Changing a minibinder against an HTH marR-type domain-containing protein

The target is an HTH marR-type domain-containing protein.

Target sequence: MKMAHTFYTDCSYFTAAKYTREITRIANQDFKPTGMPAAYAYILLTLEDYDELSINDLVDLLGYERSSLMRMLDKLAKQQLIEIDQVSHKNRIRLAAGSADMLKLANECLTTYSAHSQQLLGATVSKALTSGLVAATSQLQK

Starting binder sequence: FDFERLRALEREAQRAKDASPGQLRTEFRIGLTVFREAMSDYQAALRSGRASPEELRAKGDRLERTARRLRQLLEQFREENQ

All structures and binding effects described here are computed rather than measured.

The first candidate changes the binder from G to F at position 31, V to R at 34 and R to K at 62. This is predicted to render it far less sticky toward the target. Originally, binder G31 and V34 graze target Y50, while binder R62 forms salt bridges with target D51 and E52. The variant has no reliable bound structure, perhaps because the larger side chains crowd Y50. The starting design remains the current lead.

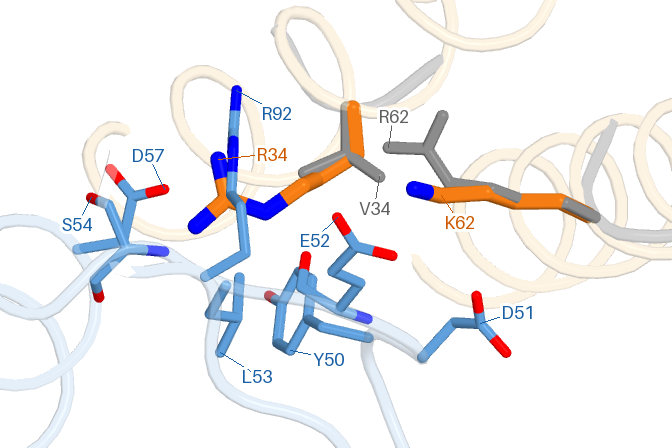
V to R at 34 and R to K at 62, overlaid on the earlier pose near target Y50, D51 and E52, with old side chains gray, new ones orange and target residues blue. Each close-up shows one of several predicted models, with close polar atoms joined by dashes; the text counts only contacts that most of the models share.

The next candidate has A to E at position 19, E to Q at 27 and R to F at 69. Predicted affinity stays about the same. Binder Q27 gains packing and a backbone hydrogen bond with target Y50. Binder F69 rests against target D49 and Y50 as the arginine does, but loses the hydrogen bond to Y50, so gain and loss may cancel. Position 19 makes no lasting contact either way. The changes are not kept.

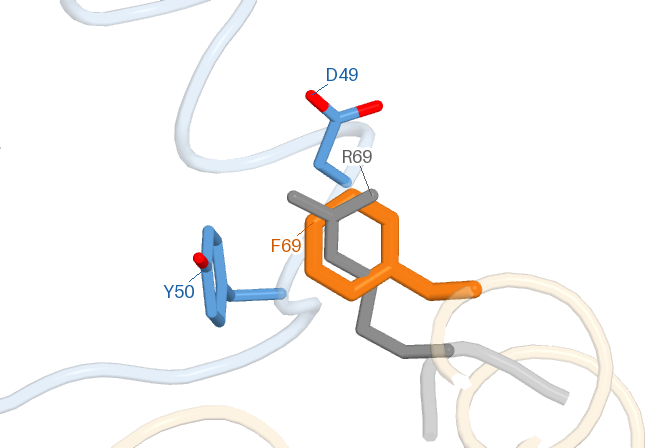
R to F at 69, beside target D49 and Y50.

With E to Y at position 27, I to L at 30 and R to H at 65, the modelled interaction suffers badly. In the current lead, binder I30 nestles against target Y50, D57 and L61, and binder R65 pairs with target D51. The candidate cannot be placed with confidence. Leucine's different branching may fit poorly, and the shorter, mostly neutral histidine may lose the salt bridge.

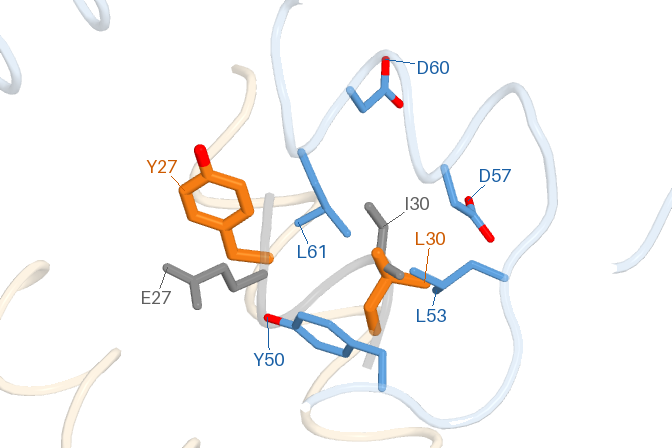
I to L at 30 and E to Y at 27, near target Y50, D57 and L61.

Changing G to Y at position 22, E to I at 37 and R to S at 69 is expected to make the binder much less sticky. No dependable pose emerges. Isoleucine cannot replace the salt bridge from binder E37 to target R92, and serine is probably too small to cover target D49 and Y50.

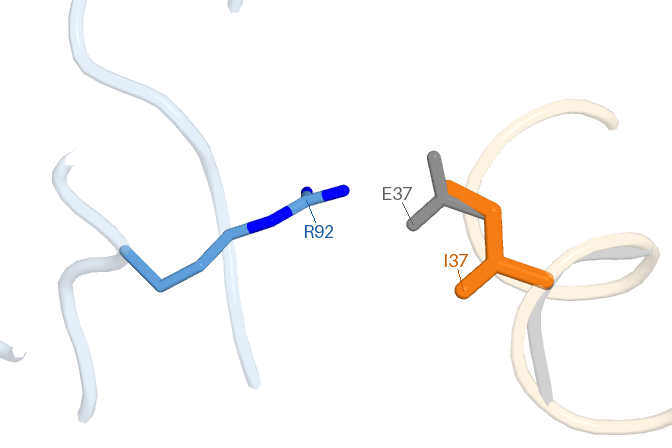
E to I at 37, overlaid on the earlier pose beside target R92.

Next come E to F at position 27, R to E at 29 and R to N at 65. Predicted affinity drops sharply, and the binder's placement is uncertain. In the current lead, binder R29 and R65 pair with target D60 and D51. Reversing one charge and removing the other plausibly clashes with the needs of this acidic surface.

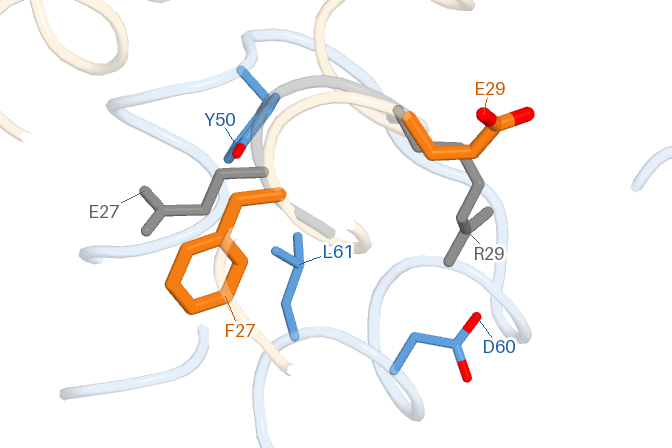
E to F at 27 and R to E at 29, near target Y50, D60 and L61.

Another candidate combines V to I at position 34, R to Q at 62, R to L at 65 and R to N at 69. The computed interaction suffers heavily, leaving no trustworthy complex. These three arginines on the binder's third helix face the target's acidic stretch from D49 to E52, so neutralizing them all likely removes much of the attraction.

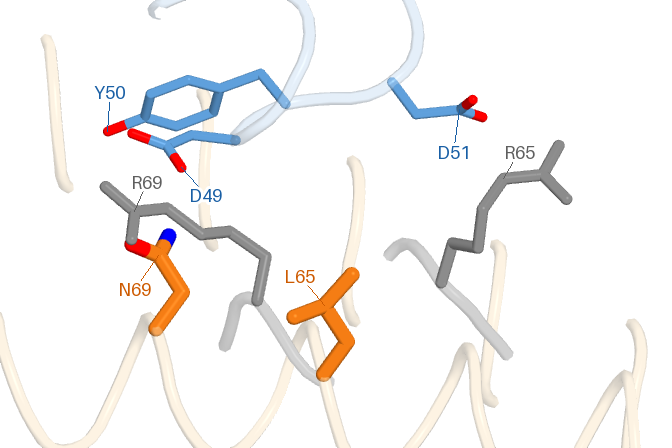
R to N at 69 and R to L at 65, facing target D49, Y50 and D51.

Changing G to F at position 22, E to S at 27, R to Y at 29 and V to M at 34 leaves the binder far less sticky in the prediction. Its new contacts are unclear. Tyrosine cannot keep the salt bridge to target D60, and phenylalanine may be awkward in the binder loop where G22 brushes target S138.

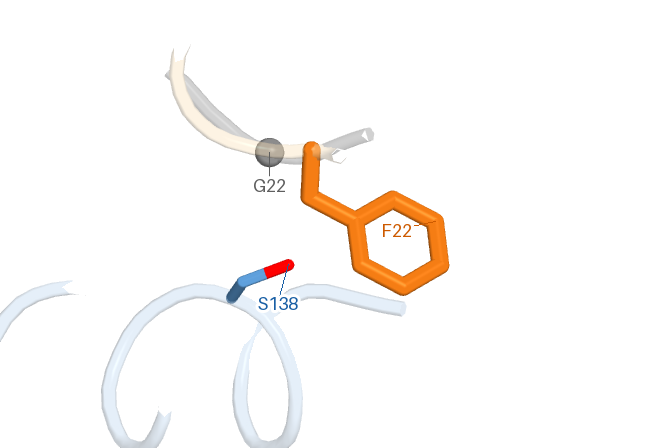
G to F at 22, overlaid on the earlier pose beside target S138.

For I to L at position 30, E to V at 37 and R to W at 65, predicted affinity falls steeply. There is no convincing bound structure to inspect. Still, the changes reshape the side chain lying against target Y50 and L61 and remove the charges that pair with target R92 and D51, and any of these could contribute.

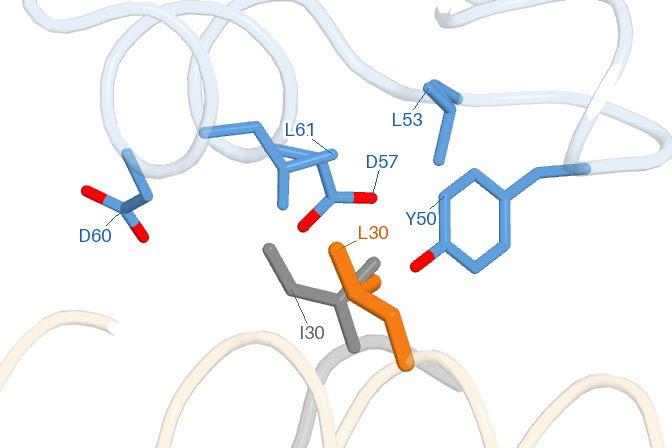
I to L at 30, among target Y50, D57 and L61.

The following candidate carries E to M at position 27, I to V at 30, R to F at 69 and L to V at 74. The modelled interaction benefits. Binder M27 gains a backbone hydrogen bond to target Y50, binder V30 and F69 preserve their predecessors' packing, and position 74 stays out of steady contact. Elsewhere, binder T26 now leans on target L61, and binder R29 adds a salt bridge to target D57. Removing a negative charge near an acidic surface may help, though no single change can take the credit. This becomes the current lead.

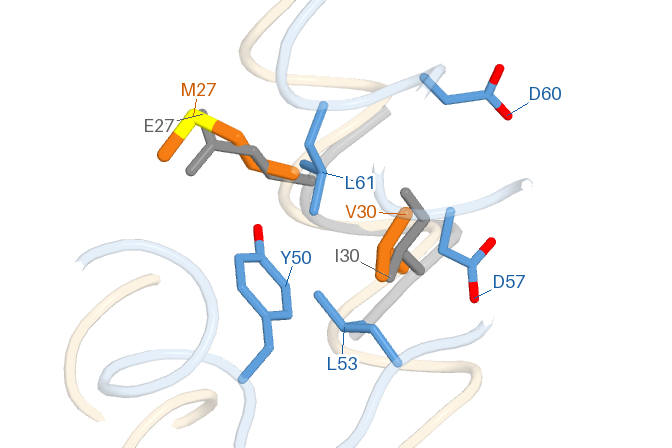
I to V at 30 and E to M at 27, near target Y50, D57 and L61.

On this new background, Q to E at position 23, R to K at 65 and F to D at 69 are predicted to render the binder much less sticky. In the current lead, binder Q23 hydrogen bonds to the backbone of target L61, and binder F69 covers target D49 and Y50. The candidate lacks a credible pose, possibly because the acidic site repels its added carboxylates.

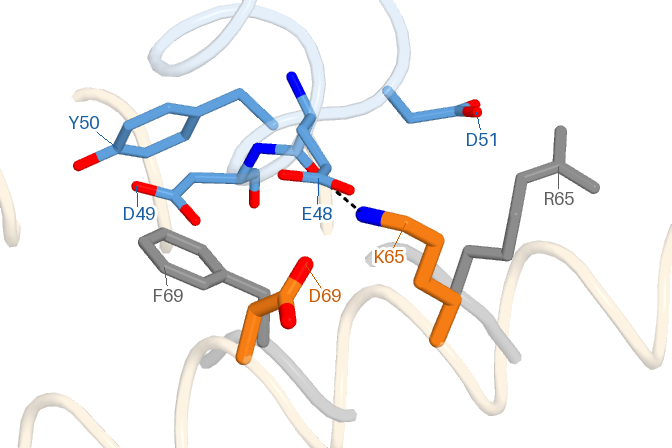
F to D at 69 and R to K at 65, near target D49, Y50 and D51.

With Q to R at position 23, V to E at 30, E to D at 37 and F to R at 69, predicted affinity goes far down. The bound arrangement is unresolved. Glutamate at 30 would put a negative charge into a packed spot beside target D57, and the shorter aspartate at 37 may struggle to reach target R92.

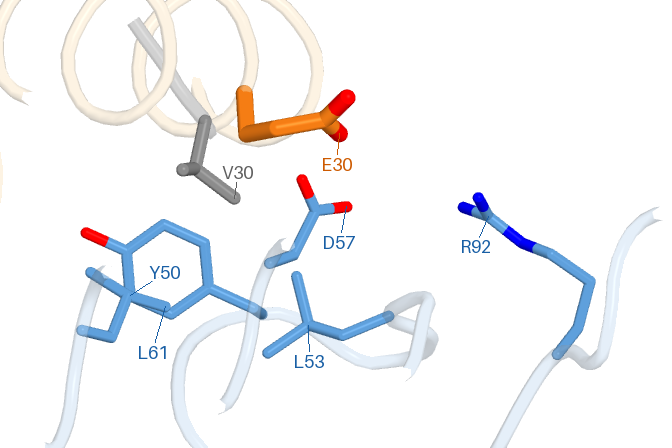
V to E at 30, among target Y50, L53, D57 and L61.

The next changes are Q to M at position 23, M to Y at 27, G to W at 31 and R to Q at 62. The computed interaction suffers severely, with no reliable placement. Methionine's side chain cannot donate a hydrogen bond to the backbone of target L61, and two new aromatic rings may overcrowd target Y50.

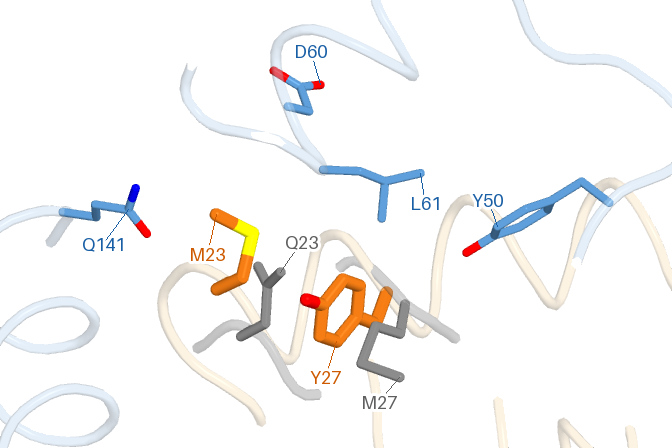
Q to M at 23 and M to Y at 27, near target Y50 and L61.

Changing M to Q at position 27, V to I at 30 and G to A at 31 is predicted to make the binder stickier. Binder Q27 keeps the backbone hydrogen bond to target Y50 and also packs against it. Binder A31 settles on the same tyrosine, which glycine only skims, suggesting room for a methyl group. The restored I30 touches the same target residues as valine, while the added contacts from binder T26 to target L61 and binder R29 to target D57 disappear. All three changes pass into the current lead.

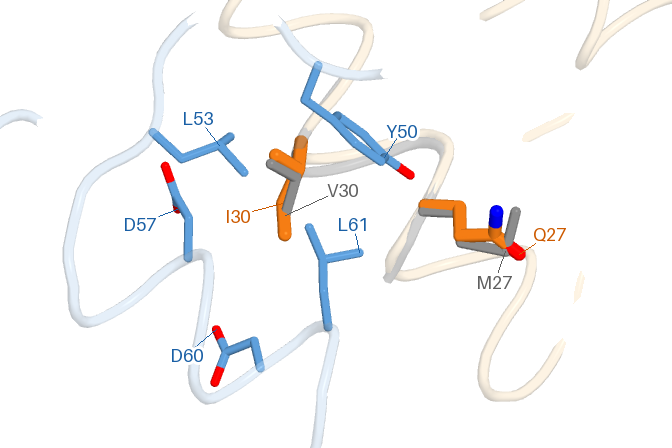
V to I at 30 and M to Q at 27, near target Y50, D57 and L61.

For T to N at position 26, Q to W at 27, A to M at 31 and R to K at 62, predicted affinity drops a long way. In the current lead, binder T26 lies against target D60, and binder Q27 and A31 against target Y50. The variant's contacts cannot be established, but excess bulk around that tyrosine is again a plausible cause.

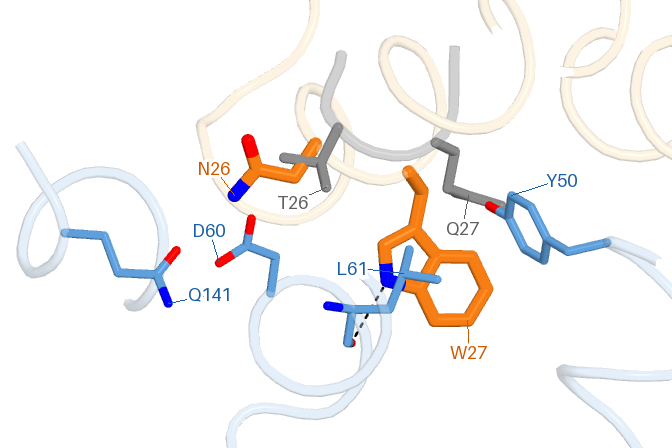
Q to W at 27 and T to N at 26, near target Y50, D60 and L61.

With V to T at position 34, E to P at 37 and R to F at 62, the modelled interaction suffers greatly, and no firm pose results. The new side chains cannot make the existing salt bridges to target R92 and D51. Proline, which lacks a backbone amide hydrogen, may also distort the binder's second helix.

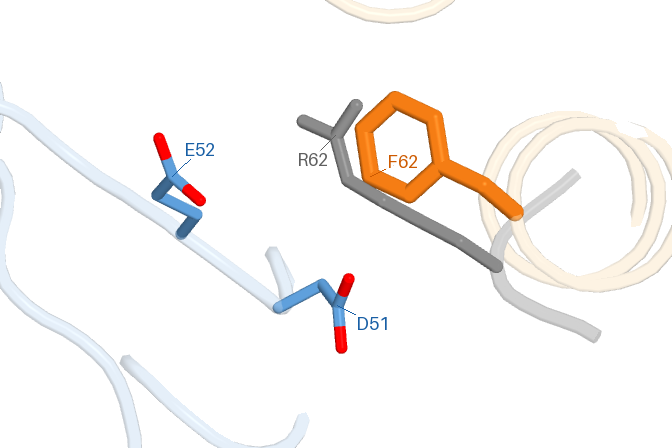
R to F at 62, beside target D51 and E52.

Changing Q to N at position 23, Q to H at 27 and R to Q at 29 is expected to leave the binder far less sticky. Binder N23 loses the hydrogen bond to the backbone of target L61 and only grazes target S138 and Q141. Binder Q29 gives up the salt bridge to target D60 and finds no steady partner. Binder H27 hydrogen bonds to target Y50 and touches L61, apparently too little to compensate.

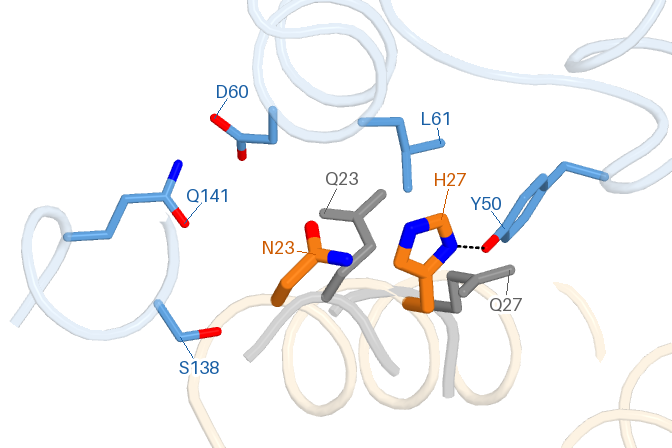
Q to H at 27 and Q to N at 23, near target Y50, L61, S138 and Q141.

Another candidate has Q to P at position 27, T to A at 66 and F to R at 69. Predicted affinity falls sharply. Binder P27 loses the backbone hydrogen bond to target Y50, binder A31 stops packing there, and position 66 loses a faint contact with target D51. Binder Q23 leaves target L61 for target T137 and S138, and binder L24 meets target V134, suggesting that proline disturbs the start of the second helix. Binder R69 gains a salt bridge to target D49 and a hydrogen bond to Y50, so attractive local contacts can accompany an overall loss.

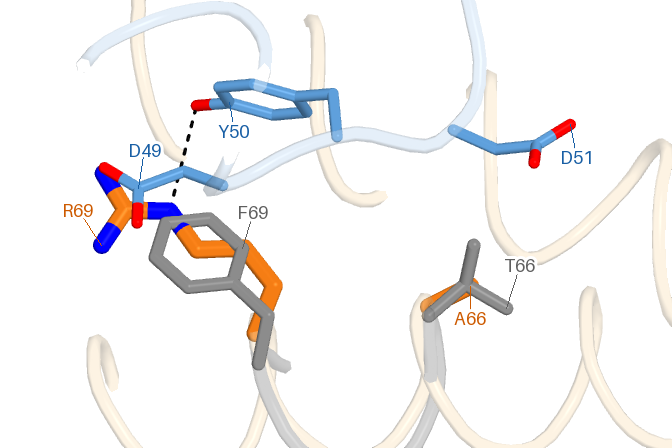
F to R at 69 and T to A at 66, facing target D49, Y50 and D51.

With K to M at position 17, Q to M at 27 and T to K at 33, the predicted interaction benefits. Binder K33 forms a salt bridge with target D57, where threonine has no lasting contact. Binder M27 retains the backbone hydrogen bond to target Y50 without glutamine's packing, and position 17 has no steady partner before or after. The new charge pair is a likely contributor, although it is not tested alone. These changes are kept.

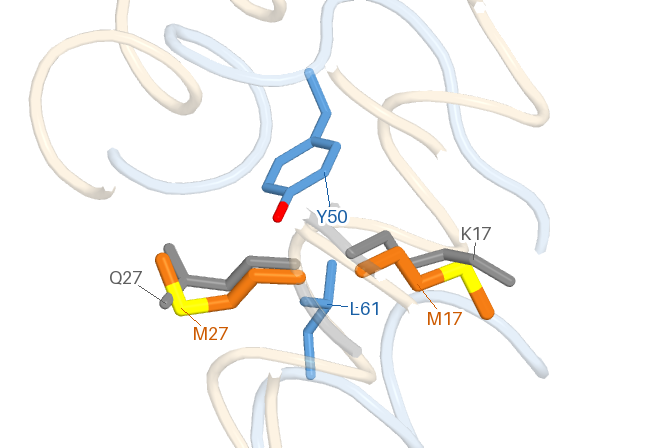
Q to M at 27 and K to M at 17, with target Y50 and L61.

That candidate is the best overall and is predicted to bind far better than the starting design. It differs from the start at binder M17, M27, A31, K33, F69 and V74.

Final binder sequence: FDFERLRALEREAQRAMDASPGQLRTMFRIALKVFREAMSDYQAALRSGRASPEELRAKGDRLERTARFLRQLVEQFREENQ

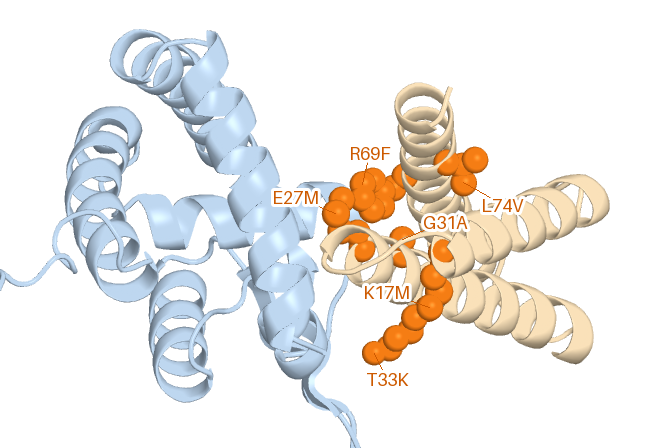
The final complex, with the target pale blue, the binder pale orange and side chains that differ from the start as orange spheres.

The predictions favor a binder whose second and third helices fit closely around target Y50. On the binder, that means methionine or glutamine at 27 with a backbone hydrogen bond to the tyrosine, isoleucine or valine at 30, a small residue such as alanine at 31, and a side chain such as phenylalanine at 69 to cover target D49 and Y50. Nearby, binder G22, Q23 and T26 meet target S138, L61 and D60, respectively.

Around this core, the predictions favor complementary charges: binder R29 for target D60, binder K33 for target D57, binder R62 and R65 for target D51, and binder E37 for target R92. They disfavor candidates with aromatic residues or proline at 27, bulk at 22 or 31, leucine at 30, added acidic residues facing the acidic patch, or those charged partners removed. Because every candidate combines several changes, each preference for a single position remains an inference.